Scientist: The target is a bacterial DUF5062 domain-containing protein, with this sequence: MKKLKNEKEWVKKAIALGMEYGEKRGVVEFEPTDSAALKLEYIYRLLVHDKVIQPLPEDQVSQQSIQHKLAIWASKQP

The starting minibinder is: PSQAELFAYLRSQIRKQMAYLKRYIAANPGMDIDELERRVERKTADFIERERRRLARRGEDMSKVAHIARGFVIDVHLVLHDTRRAREQ

In silico complex, binder last:
């Protein structure tokens, strides 16, 4: 699997941007102690639900593929 | 069944449960949405526990089944959130 450079930093940005999106949408329900993996999956499904991003093929959905897709999404935000 | 067949079955069941949920919501406009969400989460947990026991008897890894179930619960939450909002407007 090809990794995005500085993916860890883009993942942190994806969480921040996704949580901001979820707050505006009115659906953010995270505890401060929730794992990054849980947050990323929720953000992924929220963005797919709202048609902001296209879903991964069902058989290709994994923690790593979600992380990668959201990092790319975050890297394209202004 | 093979592991691939199990996951295809689970994904198929999840699609069917989502369709059923949407029909149930449409047929029951007075249903307490918070109670419906709790009911779905409980039924999902019960289903996963049954599959966990079956896989454990075969010595198979459970982690992907749990991941699939969490995704379904999230999707249900989003559908029910939109339902609540639509009914308030």
């Amino acid at each position: 699997m090809k990794k995005l450079k500085n993916e860890k930093e883009w993942v942190k940005k994806a969480i921040a941007l996704g949580m901001e999106y979820g707050e505006k949408r009115g659906v953010v329900e995270f505890e401060p102690t929730d794992s990054a993996a849980l947050k990323l999956e929720y953000i992924y499904r929220l963005l797919v639900h709202d048609k902001v991003i296209q879903p991964l093929p069902e058989d290709q959905v994994s923690q790593q593929s979600i992380q990668h897709k959201l990092a790319i999404w975050a890297s394209k935000q202004p | 069944p093979s592991q691939a067949e199990l996951f295809a079955y689970l994904r198929s069941q999840i699609r069917k449960q989502m369709a059923y949920l949407k029909r149930y919501i449409a047929a029951n406009p007075g249903m307490d949405i918070d109670e419906l969400e709790r009911r779905v989460e409980r039924k999902t947990a019960d289903f996963i526990e049954r599959e966990r026991r079956r896989l454990a008897r075969r010595g198979e890894d459970m982690s992907k089944v749990a991941h699939i179930a969490r995704g379904f619960v999230i999707d249900v939450h989003l559908v029910l959130h939109d339902t609540r909002r639509a009914r308030e407007q």

Every structure and binding effect we discuss is computed, not measured.

Is binding gained or reduced by changing Leu78 to Tyr, in the binder's third helix?

Colleague: Reduced, in the prediction. Leu78 rests against the target's Tyr42, Leu46 and His49. Tyrosine keeps the latter two, reaches Val27 and Arg45, and hydrogen-bonds to the Tyr42 backbone instead of packing there. Elsewhere, binder Arg15 loses its salt bridge to target Glu58. The larger ring may fit awkwardly despite its new contacts.

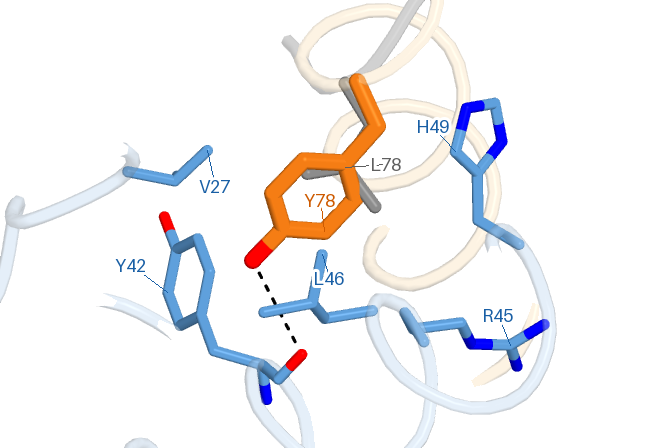
Leu78 to Tyr, with the old side chain gray, the new one orange, and target Val27, Tyr42, Arg45, Leu46 and His49 blue. The close-ups each come from a single predicted structure, whose polar contacts are dashed; the text goes by what most predictions agree on, which may be fewer bonds.

Scientist: What's the binding outcome of Leu78 to Met?

Colleague: A large predicted reduction. The variant has no reliable placement on the target, so its contacts are unknown. Methionine is also hydrophobic, but unbranched and more flexible, which suggests that shape matters in the patch leucine covers.

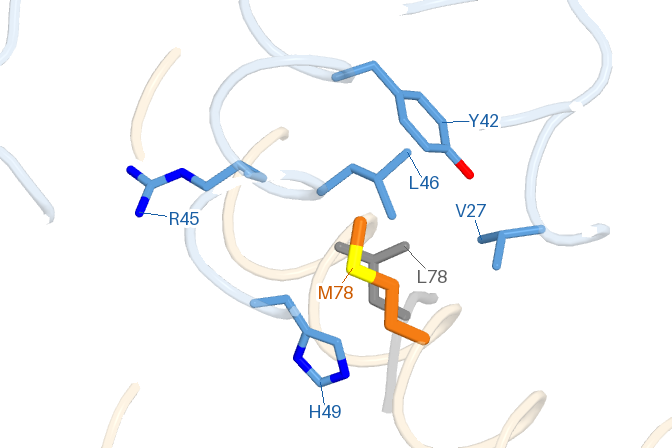
Leu78 to Met, with target Val27, Tyr42, Arg45, Leu46 and His49.

Scientist: Does Asp82 to Leu, a turn further along that helix, damage binding?

Colleague: It does; predicted binding suffers badly. Asp82 forms a salt bridge with target Arg25 and a hydrogen bond with target His49. A leucine side chain can make neither, which probably explains why no convincing complex emerges.

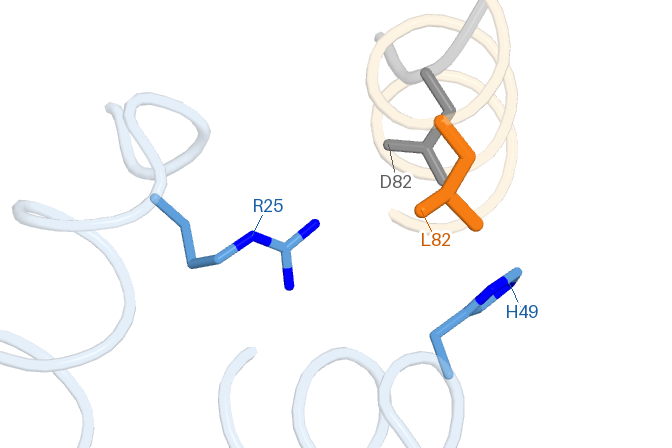
Asp82 to Leu, with target Arg25 and His49.

Scientist: If Gly71 to Arg were adopted in the third helix, would it be worth keeping?

Colleague: No, computed binding declines sharply. Gly71 only grazes the target's Glu41 and Arg45, and with arginine the binder's position becomes uncertain. Having no side chain may let the helix approach closely, whereas arginine could crowd the interface and repel Arg45.

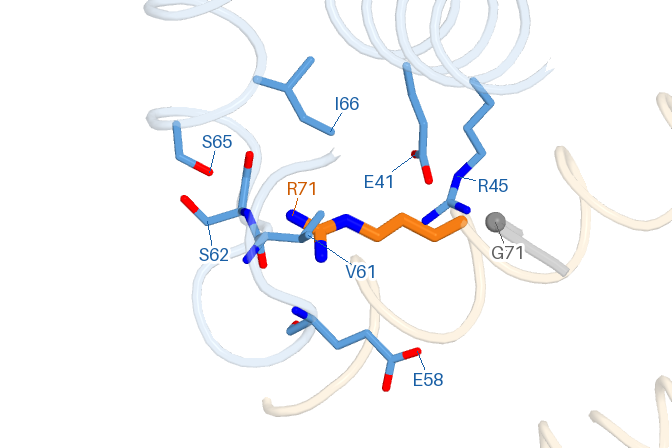
Gly71 to Arg, laid onto the parent's pose, with target residues including Glu41, Arg45, Glu58 and Val61.

Scientist: If the binder carried Arg15 to Ala, in its first helix, would binding get stronger?

Colleague: No, it is expected to stay about the same. Alanine gives up the salt bridge to target Glu58 and makes no lasting contact, while binder Arg85 gains a hydrogen bond to the backbone of target Arg25. The bridge appears dispensable.

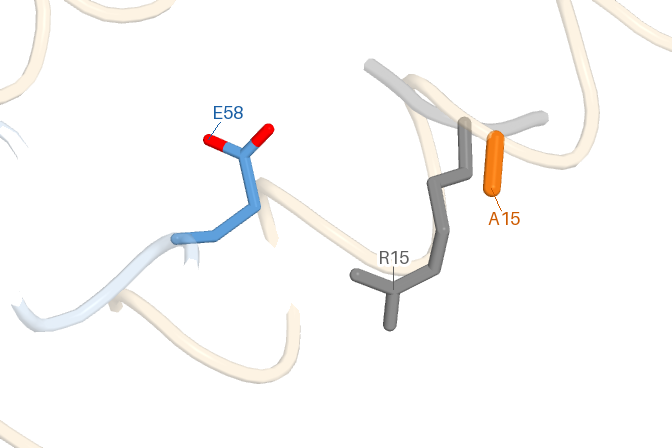
Arg15 to Ala, with target Glu58.

Scientist: Back in the third helix, is binding gained or reduced with Ile74 to Val?

Colleague: Reduced, as modelled. Ile74 lies against the target's Glu41, Tyr42 and Arg45. Valine, one carbon smaller, keeps Tyr42 and Arg45 but loses Glu41, so isoleucine's extra reach seems useful. Even charged residues offer carbon stems to pack against.

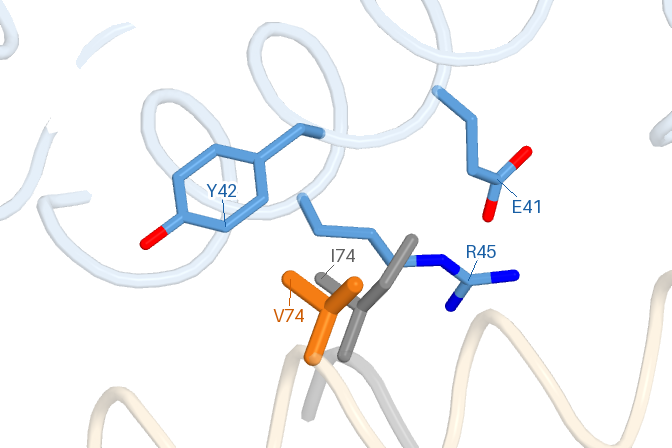
Ile74 to Val, with target Glu41, Tyr42 and Arg45.

Scientist: What's the outcome of changing its neighbor, Asp75 to Ala?

Colleague: A steep reduction in predicted binding. Asp75 pairs with the positive charge of target Arg45. Alanine removes the carboxylate and leaves no dependable bound structure. Since alanine generally suits helices, the missing salt bridge is the likely cause.

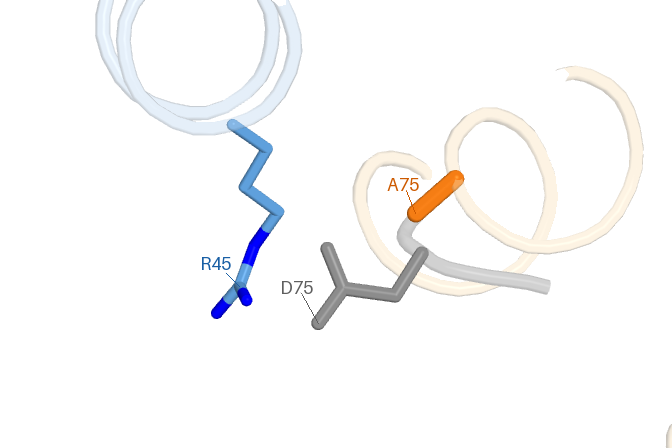
Asp75 to Ala, with target Arg45.

Scientist: Assess whether Leu78 to Ile damages binding.

Colleague: It doesn't; computed binding is stable. Isoleucine retains the packing against target Tyr42, Leu46 and His49 and adds Arg45. A branched hydrocarbon of the same size apparently does the same job. With no clear advantage, the parent sequence keeps leucine.

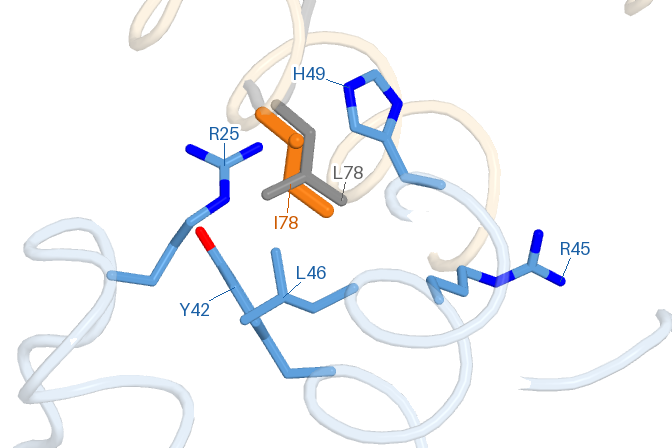
Leu78 to Ile, with target Arg25, Tyr42, Arg45, Leu46 and His49.

Scientist: Would Leu78 to Ser be worth keeping?

Colleague: No, predicted binding falls a long way, and how the variant would dock is unresolved. Serine is small and polar, so it probably cannot cover the surface that target Tyr42, Leu46 and His49 present to leucine.

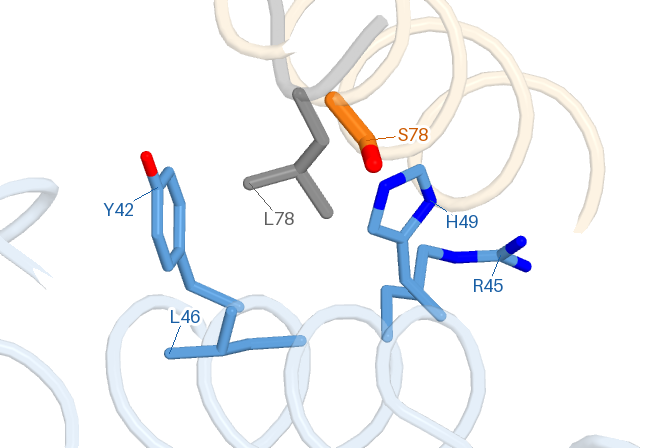
Leu78 to Ser, laid onto the parent's pose, with target Tyr42, Arg45, Leu46 and His49.

Scientist: If the binder carried Leu78 to Glu, would binding get stronger?

Colleague: No, it is predicted to weaken greatly, with no trustworthy arrangement of the two chains. Although the target has arginines nearby, glutamate would put a charge where leucine meets Tyr42 and Leu46. Stripping water from that charge is probably too costly.

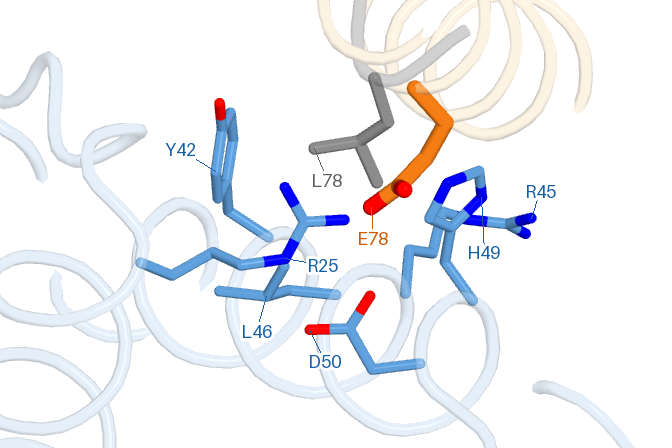
Leu78 to Glu, laid onto the parent's pose, with target Arg25, Tyr42, Arg45, Leu46, His49 and Asp50.

Scientist: Is binding gained or reduced with Ile74 to Arg?

Colleague: Greatly reduced in the prediction, and the new contacts cannot be read reliably. Arginine could in principle pair with target Glu41, but it likely sacrifices isoleucine's compact packing and brings a like charge toward target Arg45.

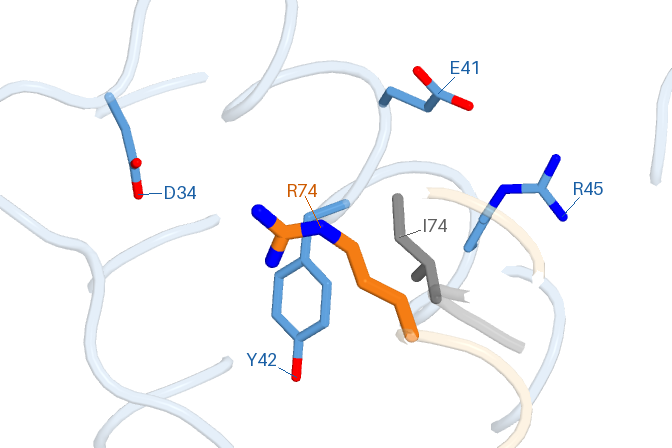
Ile74 to Arg, with target Asp34, Glu41, Tyr42 and Arg45.

Scientist: What's the binding outcome of Arg15 to Tyr, in the first helix?

Colleague: A predicted reduction. The salt bridge to target Glu58 disappears, and tyrosine finds no stable partner. Alanine loses that same bridge without a penalty, so the contacts alone don't explain this result.

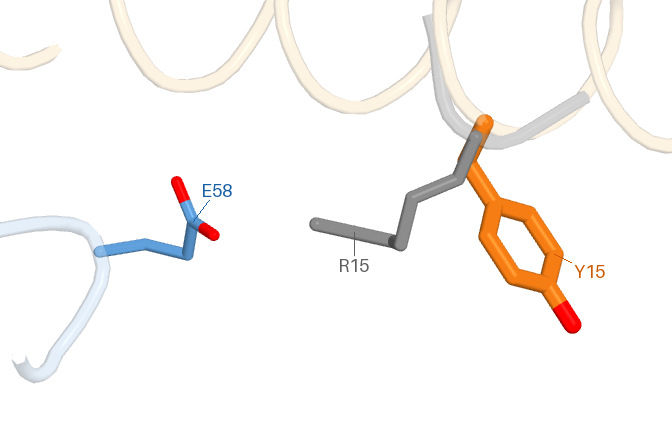
Arg15 to Tyr, with target Glu58.

Scientist: Does Asp75 to Pro damage binding?

Colleague: It does; modelled binding suffers severely, and the binder has no well-defined seat. Like alanine, proline cannot form the salt bridge to target Arg45. It also lacks a backbone amide hydrogen, so it may distort the third helix as well.

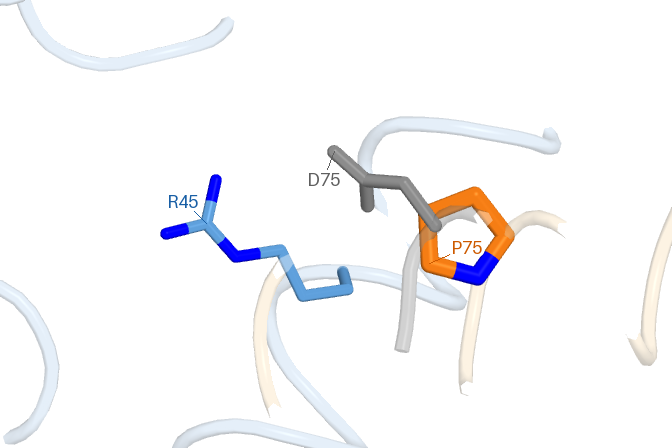
Asp75 to Pro, with target Arg45.

Scientist: If His67 to Phe were adopted, early in the third helix, would it be worth keeping?

Colleague: Yes, predicted binding improves greatly. His67 only brushes the target's Glu41, Val61 and Ser62, whereas phenylalanine packs against all of them and Gln63. A larger, less polar ring seems to fill this site beside the target's loop better. This variant becomes the parent sequence.

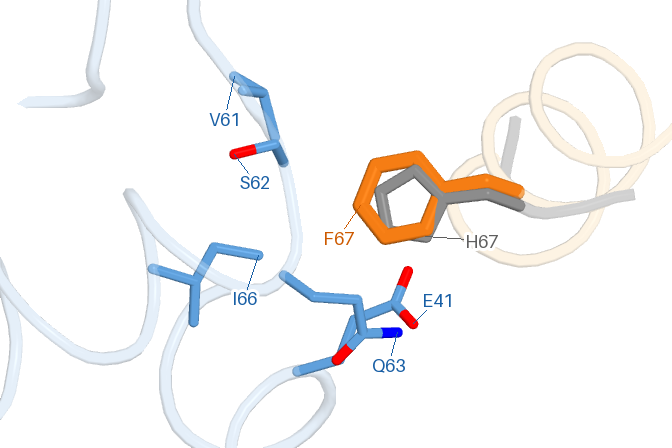
His67 to Phe, with target Glu41, Val61, Ser62, Gln63 and Ile66.

Scientist: If that parent carried Arg15 to Lys, would binding get stronger?

Colleague: No, computed binding stays about the same. Lysine keeps the positive charge but not the bridge to target Glu58, and binder Leu78 loses its packing against target Tyr42. Again the bridge seems to contribute little. The parent sequence retains Arg15.

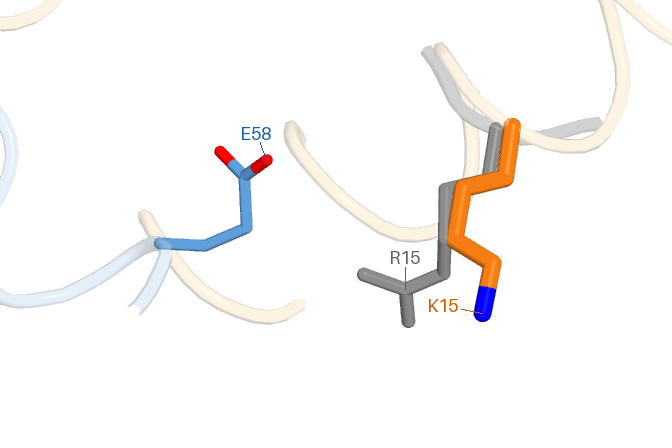
Arg15 to Lys, with target Glu58.

Scientist: Is binding gained or reduced with Phe67 to Tyr?

Colleague: Reduced, according to the prediction. Tyrosine still meets target Glu41 and Val61 but loses Ser62 and Gln63, and binder Leu78 no longer packs against target Arg45. The added hydroxyl may need room or a polar partner, shifting the ring. Phe67 stays.

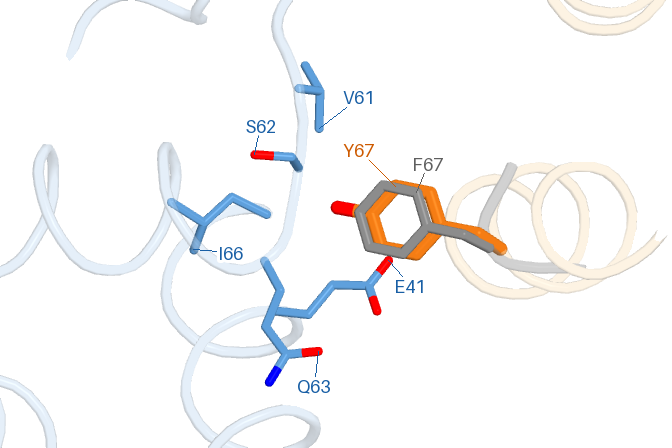
Phe67 to Tyr, with target Glu41, Val61, Ser62, Gln63 and Ile66.

Scientist: What's the outcome of Glu60 to Ala, in the binder's loop before the third helix?

Colleague: An improvement in predicted binding. Neither residue has a persistent target contact, so the effect looks indirect. Binder Arg11 gains packing against target Asp59, and binder Lys64 hydrogen-bonds to the backbone of target Val61. Meanwhile, binder Arg70 and His77 lose their contacts with target Leu38 and Tyr42, respectively. Removing a negative charge might ease the approach to the target's acidic Glu58 and Asp59, though the contacts don't establish that. The change is carried forward.

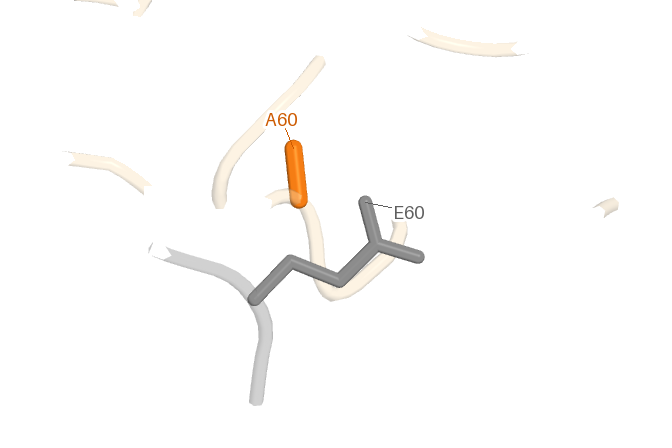
Glu60 to Ala, with the old binder laid onto the new pose and no target residue close enough to draw.

Scientist: Which design is best overall?

Colleague: The one combining His67 to Phe with Glu60 to Ala. It is predicted to bind far better than the start, with a confidently modelled interface. Its sequence is: PSQAELFAYLRSQIRKQMAYLKRYIAANPGMDIDELERRVERKTADFIERERRRLARRGADMSKVAFIARGFVIDVHLVLHDTRRAREQ

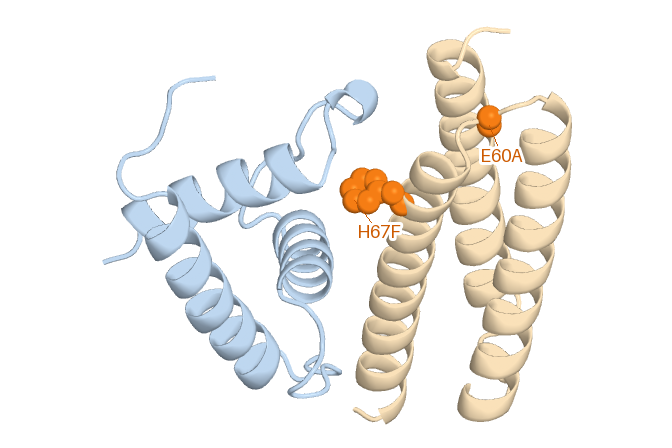
The final complex, with the target pale blue, the binder pale orange, and the changed side chains, Ala60 and Phe67, as orange spheres.

Scientist: What does this target want from a binder?

Colleague: The predictions favor an interface carried by one face of the binder's third helix, with closely fitted hydrophobic side chains. At position 67, phenylalanine does better than histidine or tyrosine against target Glu41, Val61, Ser62 and Gln63. At 74, isoleucine spans target Glu41, Tyr42 and Arg45. At 78, leucine or isoleucine suits the patch around target Tyr42, Leu46 and His49.

They also favor acidic side chains facing the target's arginines: binder Asp75 with Arg45, and binder Asp82 with Arg25 and the nearby His49. Glycine is preferred at 71, although arginine is the only comparison. Binder Arg11, Lys64, Arg70, His81 and Arg85 add polar contacts whose individual worth no variant tests. Away from direct contact, alanine is favored over glutamate at 60.

The predictions argue against removing either of those aspartates, shortening Ile74, putting arginine at 71 or 74, or placing serine, glutamate, methionine or tyrosine at 78. Binder position 15 is more forgiving, accepting alanine or lysine but not tyrosine, so its salt bridge deserves lower priority than those of Asp75 and Asp82.